# Reshaping a minibinder for a bacterial enzyme

The target is bacterial phosphopantothenoylcysteine decarboxylase/phosphopantothenate--cysteine ligase, possibly just one domain of it.

Target sequence: MNILFQLSGSIACYKACTVVSRLVQAGHTVQCVATESALKFIGAATLEGLSGRALLTETFAPGRWMEHIELNRWADISVLCPATANRLNKMASGVADDLLGNLWLTHDFAKPLFVAPAMNTRMWTHPVTQESVQKLESLGVTILRPDAGNLACGDVGEGRLMEPDAILRAILA

Starting binder sequence: SFLEEMRDILAEARARGEMDEELEDILAYLSALVEDEPSLTPKEIEIFESSVDGQFELLAKQSPFIRRRYRRRARRWRRRR

In silico complex, binder last:
Amino acid sequence: MNILFQLSGSIACYKACTVVSRLVQAGHTVQCVATESALKFIGAATLEGLSGRALLTETFAPGRWMEHIELNRWADISVLCPATANRLNKMASGVADDLLGNLWLTHDFAKPLFVAPAMNTRMWTHPVTQESVQKLESLGVTILRPDAGNLACGDVGEGRLMEPDAILRAILA
Amino acid sequence: SFLEEMRDILAEARARGEMDEELEDILAYLSALVEDEPSLTPKEIEIFESSVDGQFELLAKQSPFIRRRYRRRARRWRRRR
Repeated sequence: MNILFQLSGSIACYKACTVVSRLVQAGHTVQCVATESALKFIGAATLEGLSGRALLTETFAPGRWMEHIELNRWADISVLCPATANRLNKMASGVADDLLGNLWLTHDFAKPLFVAPAMNTRMWTHPVTQESVQKLESLGVTILRPDAGNLACGDVGEGRLMEPDAILRAILA
Repeated sequence: SFLEEMRDILAEARARGEMDEELEDILAYLSALVEDEPSLTPKEIEIFESSVDGQFELLAKQSPFIRRRYRRRARRWRRRR
């Protein structure tokens, strides 16, 4: 399958890279797209090495919407992992100020989009975050809900990225 | 492991008050990565090690504390791979 794999900036990026690696080893074609903030945690060369493809990190030039549409047409499955609270809230409100936002606004709703949130428990349980999650679900997006567990900040609670094996099972089902 | 050694450099920096918000984020990332290291394949470990090495090369330019500790460990690691 052709998988459009989108990463936003979270300490959970290493788990997302594991998912990419396992998808490629299973014989899928993975195109990675990363925000500038994701590159703070995982270098472009790492994602390129795992996927075997050049990483996409830049918004296309203004008026180049066909390139976003072409990526969405190419994809059989779209994945956003990890998804930050900021990303979820931007998606729910229709803000498209970067490549990920433009891909969301040109998403082909005939195809599945999986979103795996990762964030601090207080951010996850915040009413605004939950409203954004509910709105995305109402639009047909599958939310891979975060696990309870130890977070990098020392907190315990919901907000930990779903384990890579569970993510793989969900998107390949 | 190399990942543990890099995590330990930042843990020592925290203990000495040599941290900023960016370094706290990187320490949290490395700590999570080290915790999950036993479940990673050898190929995945190699790729993560190269990524972390590149990141520490940048950090070493900004911090003599990190540079001294990183250089010694990175030389050993490069000879072994």

All structures here come from computer models, and all effects on binding are predicted from them rather than measured.

## The middle of helix 3

Q: The first variant pairs Ser51Asn with Leu58Arg on the binder's helix 3. Ser51 rests against the target's Thr46 and hydrogen-bonds to it, while Leu58 has no lasting contact with the target. Is predicted binding better, worse or tied?

A: Better, and both replacements carry forward. Asn51 keeps the contacts with target Thr46, packs against target Ile42 and hydrogen-bonds to the target's backbone at Phe41 and Gly43. Its longer amide side chain can both donate and accept hydrogen bonds. Since Arg58 finds no steady partner, Asn51 is the likelier source of the gain, though neither is tested alone.

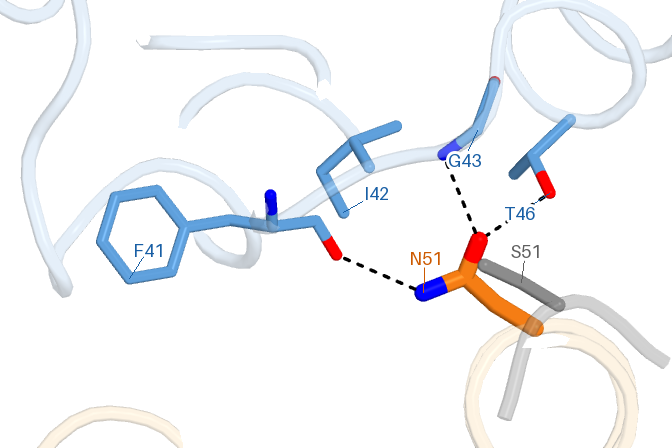
Ser51Asn, with the old side chain in gray, the new one in orange, and target Phe41, Ile42, Gly43 and Thr46 in blue. Throughout, dashed lines are the polar contacts of just the one model drawn; the text counts only contacts that most of the models share.

Q: On the same helix, the binder's Phe48 lies against target Tyr14 and Cys17. Is Phe48Gly expected to favor or disfavor binding?

A: It strongly disfavors predicted binding, so Phe48 stays. The variant cannot be placed on the target with confidence. Glycine probably leaves a gap where the ring sat, and its flexibility may also weaken the helix.

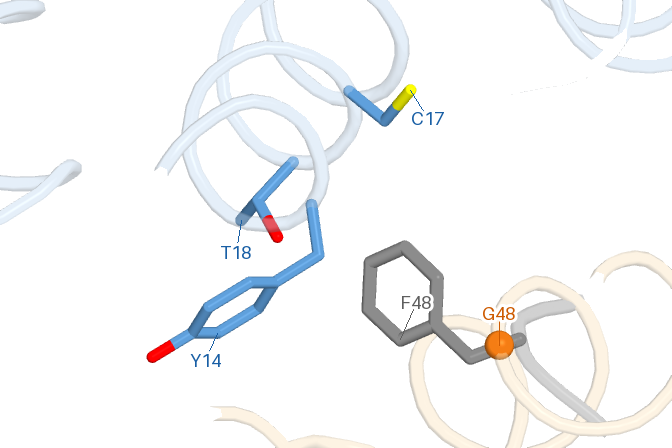
Phe48Gly beside target Tyr14, Cys17 and Thr18.

## Helix 2 and the target's aromatic rings

Q: Ala32, on binder helix 2, touches target Tyr14 and hydrogen-bonds to it through its own backbone. Glu44, on helix 3, forms a salt bridge with target Arg22. Should Ala32Arg with Glu44Thr bind worse than the best design so far?

A: Yes, it is predicted to be far worse and is dropped. No reliable binding arrangement emerges. Arginine may be too bulky for alanine's place, and threonine lacks the charge for a salt bridge. Either or both could be responsible.

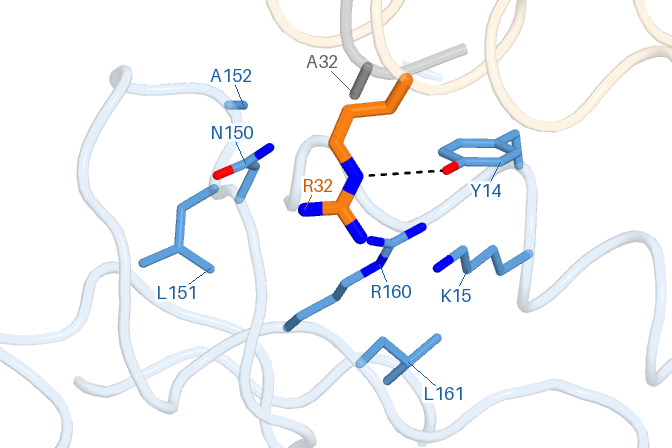
Ala32Arg amid target residues including Tyr14, Lys15 and Arg160.

Q: Tyr29, on binder helix 2, nestles among target Ile11, Tyr14, Phe41 and Ile42. Which label fits the prediction for Tyr29Leu: better, worse or tie?

A: A tie, so Tyr29 remains. Leucine still reaches target Ile11, Tyr14 and Phe41 but misses Ile42, and the binder's Gln55 loses its hydrogen bond to the backbone of target Lys40. A smaller hydrophobic side chain seems able to do most of the ring's job.

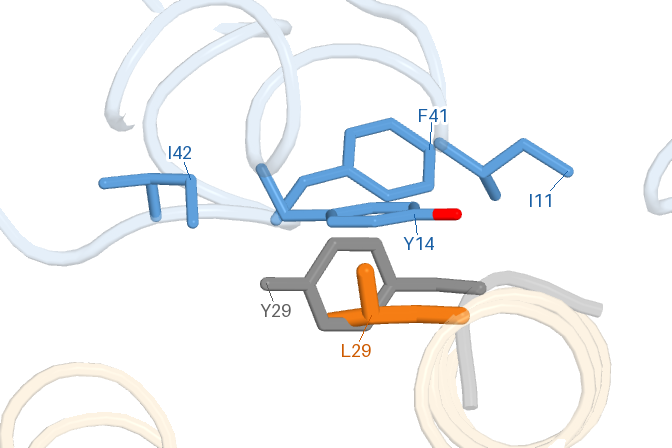
Tyr29Leu with target Ile11, Tyr14, Phe41 and Ile42.

Q: Also on helix 2, Asp25 forms a salt bridge with target Lys40 and touches target Phe41. The binder's Asp36 packs against and hydrogen-bonds to target Tyr14, while pairing with target Lys15. Does combining Asp25Ala and Asp36Glu help or hurt modelled binding?

A: It hurts, and both aspartates stay. Ala25 and Glu36 keep the packing, but the salt bridges disappear, as do the hydrogen bonds from binder positions 32 and 36 to target Tyr14. Glu36 also comes close to the like charge of target Glu163. Its extra length may upset a closely fitted polar network, although this variant cannot separate the two replacements.

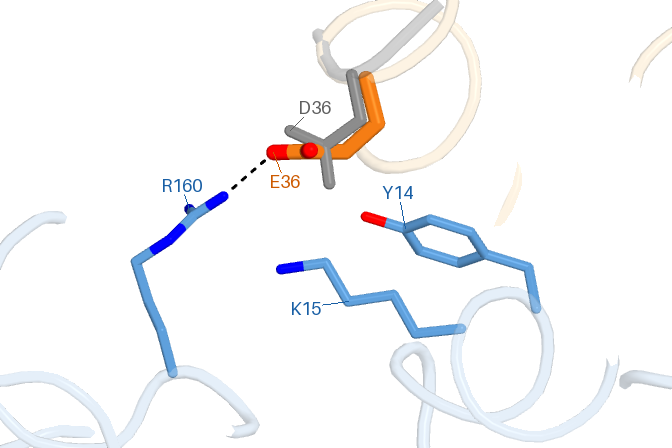
Asp36Glu near target Tyr14, Lys15 and Arg160.

## Charged side chains on helices 3 and 4

Q: Glu44Asp shortens the binder side chain that pairs with target Arg22. Should we expect weaker binding than with the best design so far?

A: No, predicted binding improves, and Asp44 is adopted. It makes the same salt bridge, so the contacts alone do not explain the gain. Perhaps the shorter side chain gives up less freedom of movement on pairing.

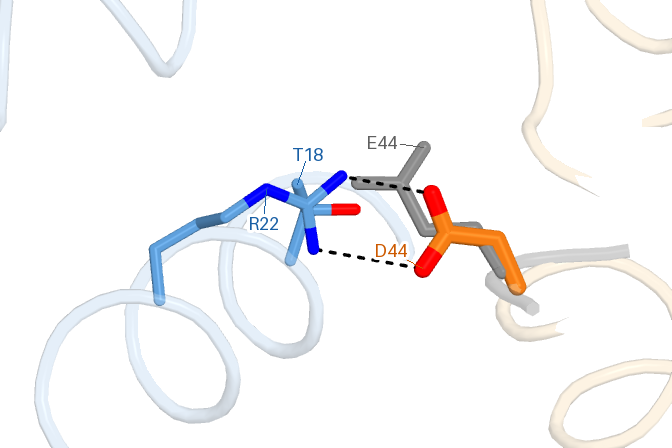
Glu44Asp alongside target Thr18 and Arg22.

Q: Arg73, on binder helix 4, has no persistent contact with the target. Does Arg73Ala come out better, worse or level?

A: Level in the prediction, and Arg73 is retained. Alanine does not engage the target either, as one would expect away from the interface.

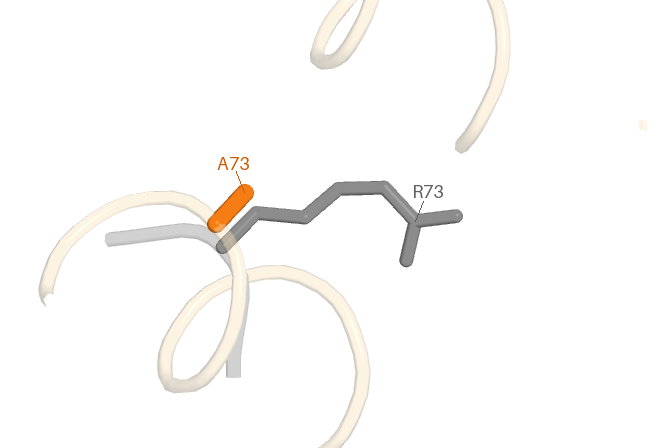
Arg73Ala, with no target residue near enough to show.

## Where helix 3 meets target Leu50

Q: The binder's Ile47 leans on target Leu50, and its Gln55 hydrogen-bonds to the backbone of target Lys40. Do Ile47His and Gln55Leu together favor or disfavor binding?

A: They are predicted to disfavor it heavily, and neither is kept. The model finds no convincing fit. Histidine brings polarity to a hydrophobic contact, and leucine's side chain cannot form hydrogen bonds, so both are plausible causes.

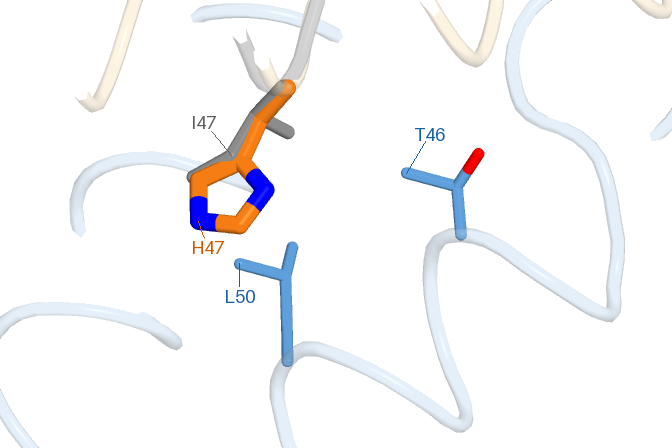
Ile47His near target Thr46 and Leu50, with the variant overlaid on the earlier design's pose.

Q: Now take Ile47His alone, changing the residue against target Leu50 while leaving binder Gln55 intact. Should this bind worse than the best design so far?

A: Yes, computed binding is far worse, so Ile47 stays. His47 still touches target Leu50, but the binder shifts on the target. This replacement is enough for a large loss, probably because a flat, polar ring suits leucine less well than a branched hydrocarbon does. The effect of Gln55Leu alone remains unknown.

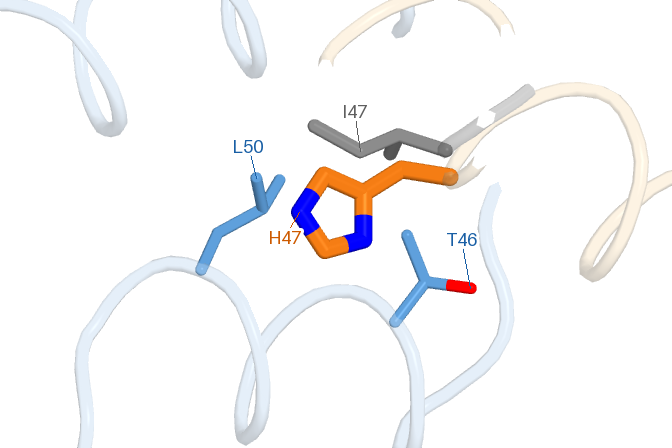
Ile47His with target Thr46 and Leu50.

## Along the target helix from Tyr14 to Gln25

Q: On binder helix 3, Lys43 only grazes target Gln25, while Asp44 pairs with target Arg22. How would you tag Lys43Arg plus Asp44Glu: better, worse or tie?

A: Worse, by a wide predicted margin, and the variant is set aside. Arg43 has no steady target partner, Glu44 keeps the salt bridge, and binder Ala28 now touches target Ile11. These contacts do not explain so large a drop. Undoing Glu44Asp probably contributes, and Arg43 may add a cost of its own.

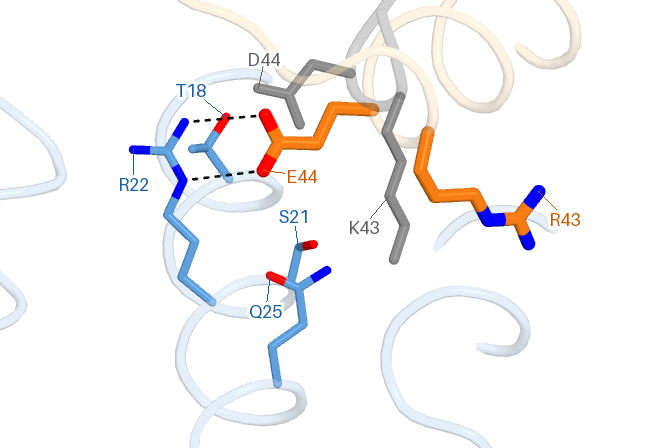
Lys43Arg and Asp44Glu opposite target Thr18, Ser21, Arg22 and Gln25.

Q: Leu33, on binder helix 2, sits against target Tyr14. Does Leu33Met strengthen or weaken predicted binding?

A: It does neither, and Leu33 stays. Methionine touches the same ring. Elsewhere, binder Asp44 gains packing and a hydrogen bond with target Thr18, while binder Tyr29 trades its contact with target Ile42 for a hydrogen bond to the backbone of target Phe41. Either hydrophobic side chain appears adequate at position 33.

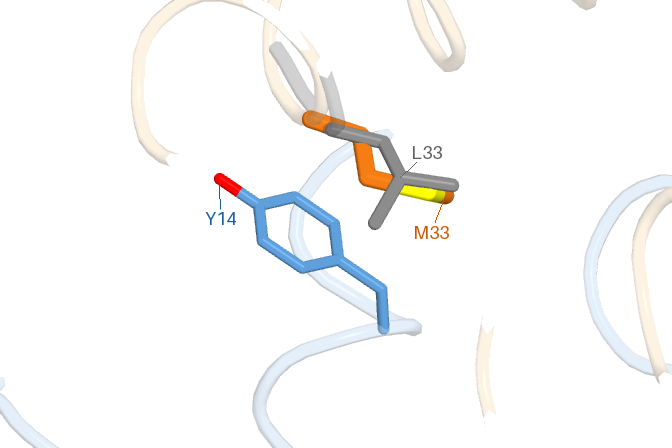
Leu33Met next to target Tyr14.

Q: Leu40 lies in the loop between binder helices 2 and 3, without a stable target contact. Would Leu40Phe be expected to bind worse than the best design so far?

A: No, it is predicted to bind better, and Phe40 carries forward. The ring packs against target Tyr14 and Thr18, and binder Asp36 gains a salt bridge with target Arg160. The larger side chain probably covers surface that leucine cannot reach.

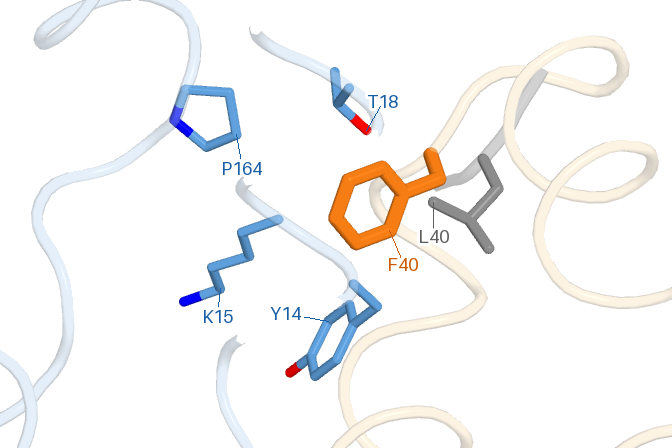
Leu40Phe with target Tyr14, Lys15, Thr18 and Pro164.

Q: Phe40Tyr adds a hydroxyl to that binder ring beside target Tyr14 and Thr18. Better, worse or tie?

A: The prediction is a tie, so Phe40 remains. Tyrosine makes the same contacts, suggesting that the ring does the work and the hydroxyl adds little.

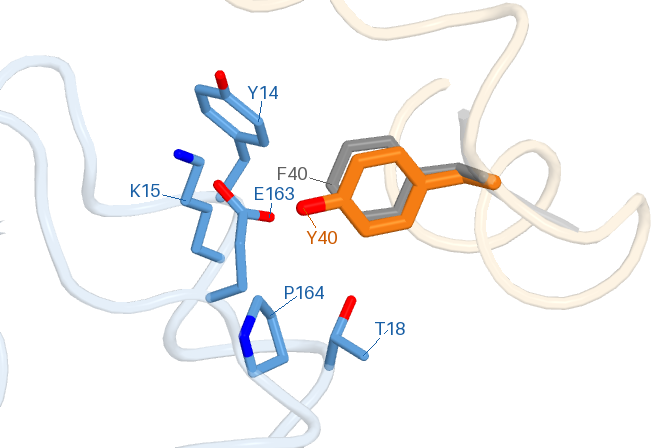
Phe40Tyr among target Tyr14, Lys15, Thr18, Glu163 and Pro164.

## Opposite target Arg22 and Lys40

Q: Asp44Arg reverses the charge of the binder residue paired with target Arg22. Is that favorable or unfavorable for binding?

A: Highly unfavorable in the model, so Asp44 stays. The binder's position on the target becomes uncertain, likely because an attraction turns into repulsion between two arginines.

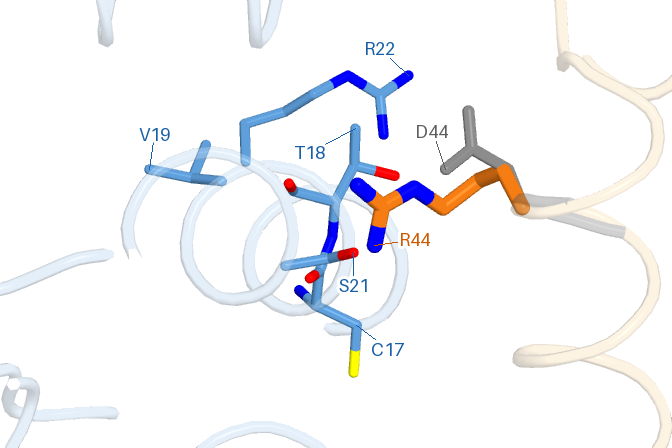
Asp44Arg near target Thr18, Ser21 and Arg22, with the variant superimposed on the earlier design's pose.

Q: Asp25, on binder helix 2, pairs with target Lys40 and rests on target Phe41. Should Asp25Leu bind worse than the best design so far?

A: No, predicted binding is about the same, and Asp25 is kept. Leucine loses the salt bridge but still touches target Phe41, where hydrophobic packing may compensate. This hints that Asp36Glu is the costlier half of the earlier pair, although alanine need not behave like leucine.

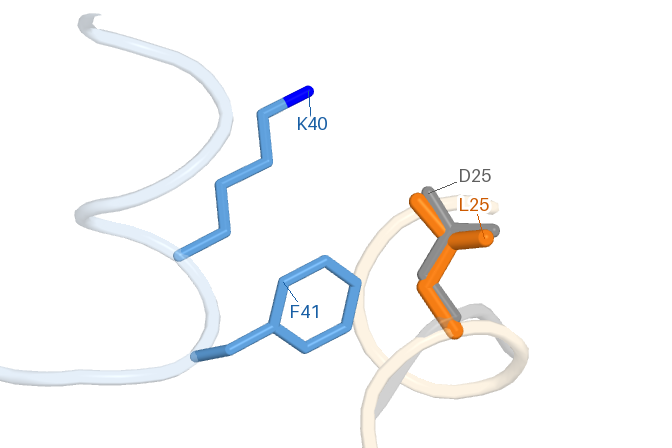
Asp25Leu beside target Lys40 and Phe41.

## The interface as a whole

The best design overall carries Leu40Phe, Glu44Asp, Ser51Asn and Leu58Arg. It is predicted to bind far better than the starting design, with a confidently modelled interface.

Final binder sequence: SFLEEMRDILAEARARGEMDEELEDILAYLSALVEDEPSFTPKDIEIFESNVDGQFERLAKQSPFIRRRYRRRARRWRRRR

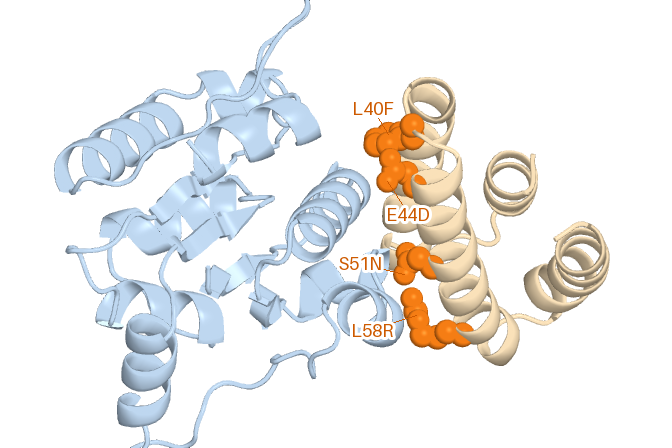
The final complex, with the target in pale blue, the binder in pale orange and the side chains changed from the start as orange spheres.

The predictions favor a binder that surrounds target Tyr14, here with Tyr29, Ala32, Leu33, Asp36, Phe40 and Phe48. They favor keeping the ring at binder position 48, an aromatic residue at 40 and a hydrophobic one such as isoleucine at 47, facing target Leu50. There is room for leucine at binder positions 25 or 29, or methionine at 33.

Among polar contacts, the clearest preference is for aspartate at 44, opposite target Arg22. Paired replacements give more tentative support to asparagine at 51 for hydrogen bonds to the target backbone, a small residue at 32, and aspartate at 36 near target Lys15 and Arg160.

The predictions argue against glycine at binder position 48, histidine at 47 and arginine at 44. They also disfavor Ala32Arg with Glu44Thr, Asp25Ala with Asp36Glu, and Lys43Arg with Asp44Glu.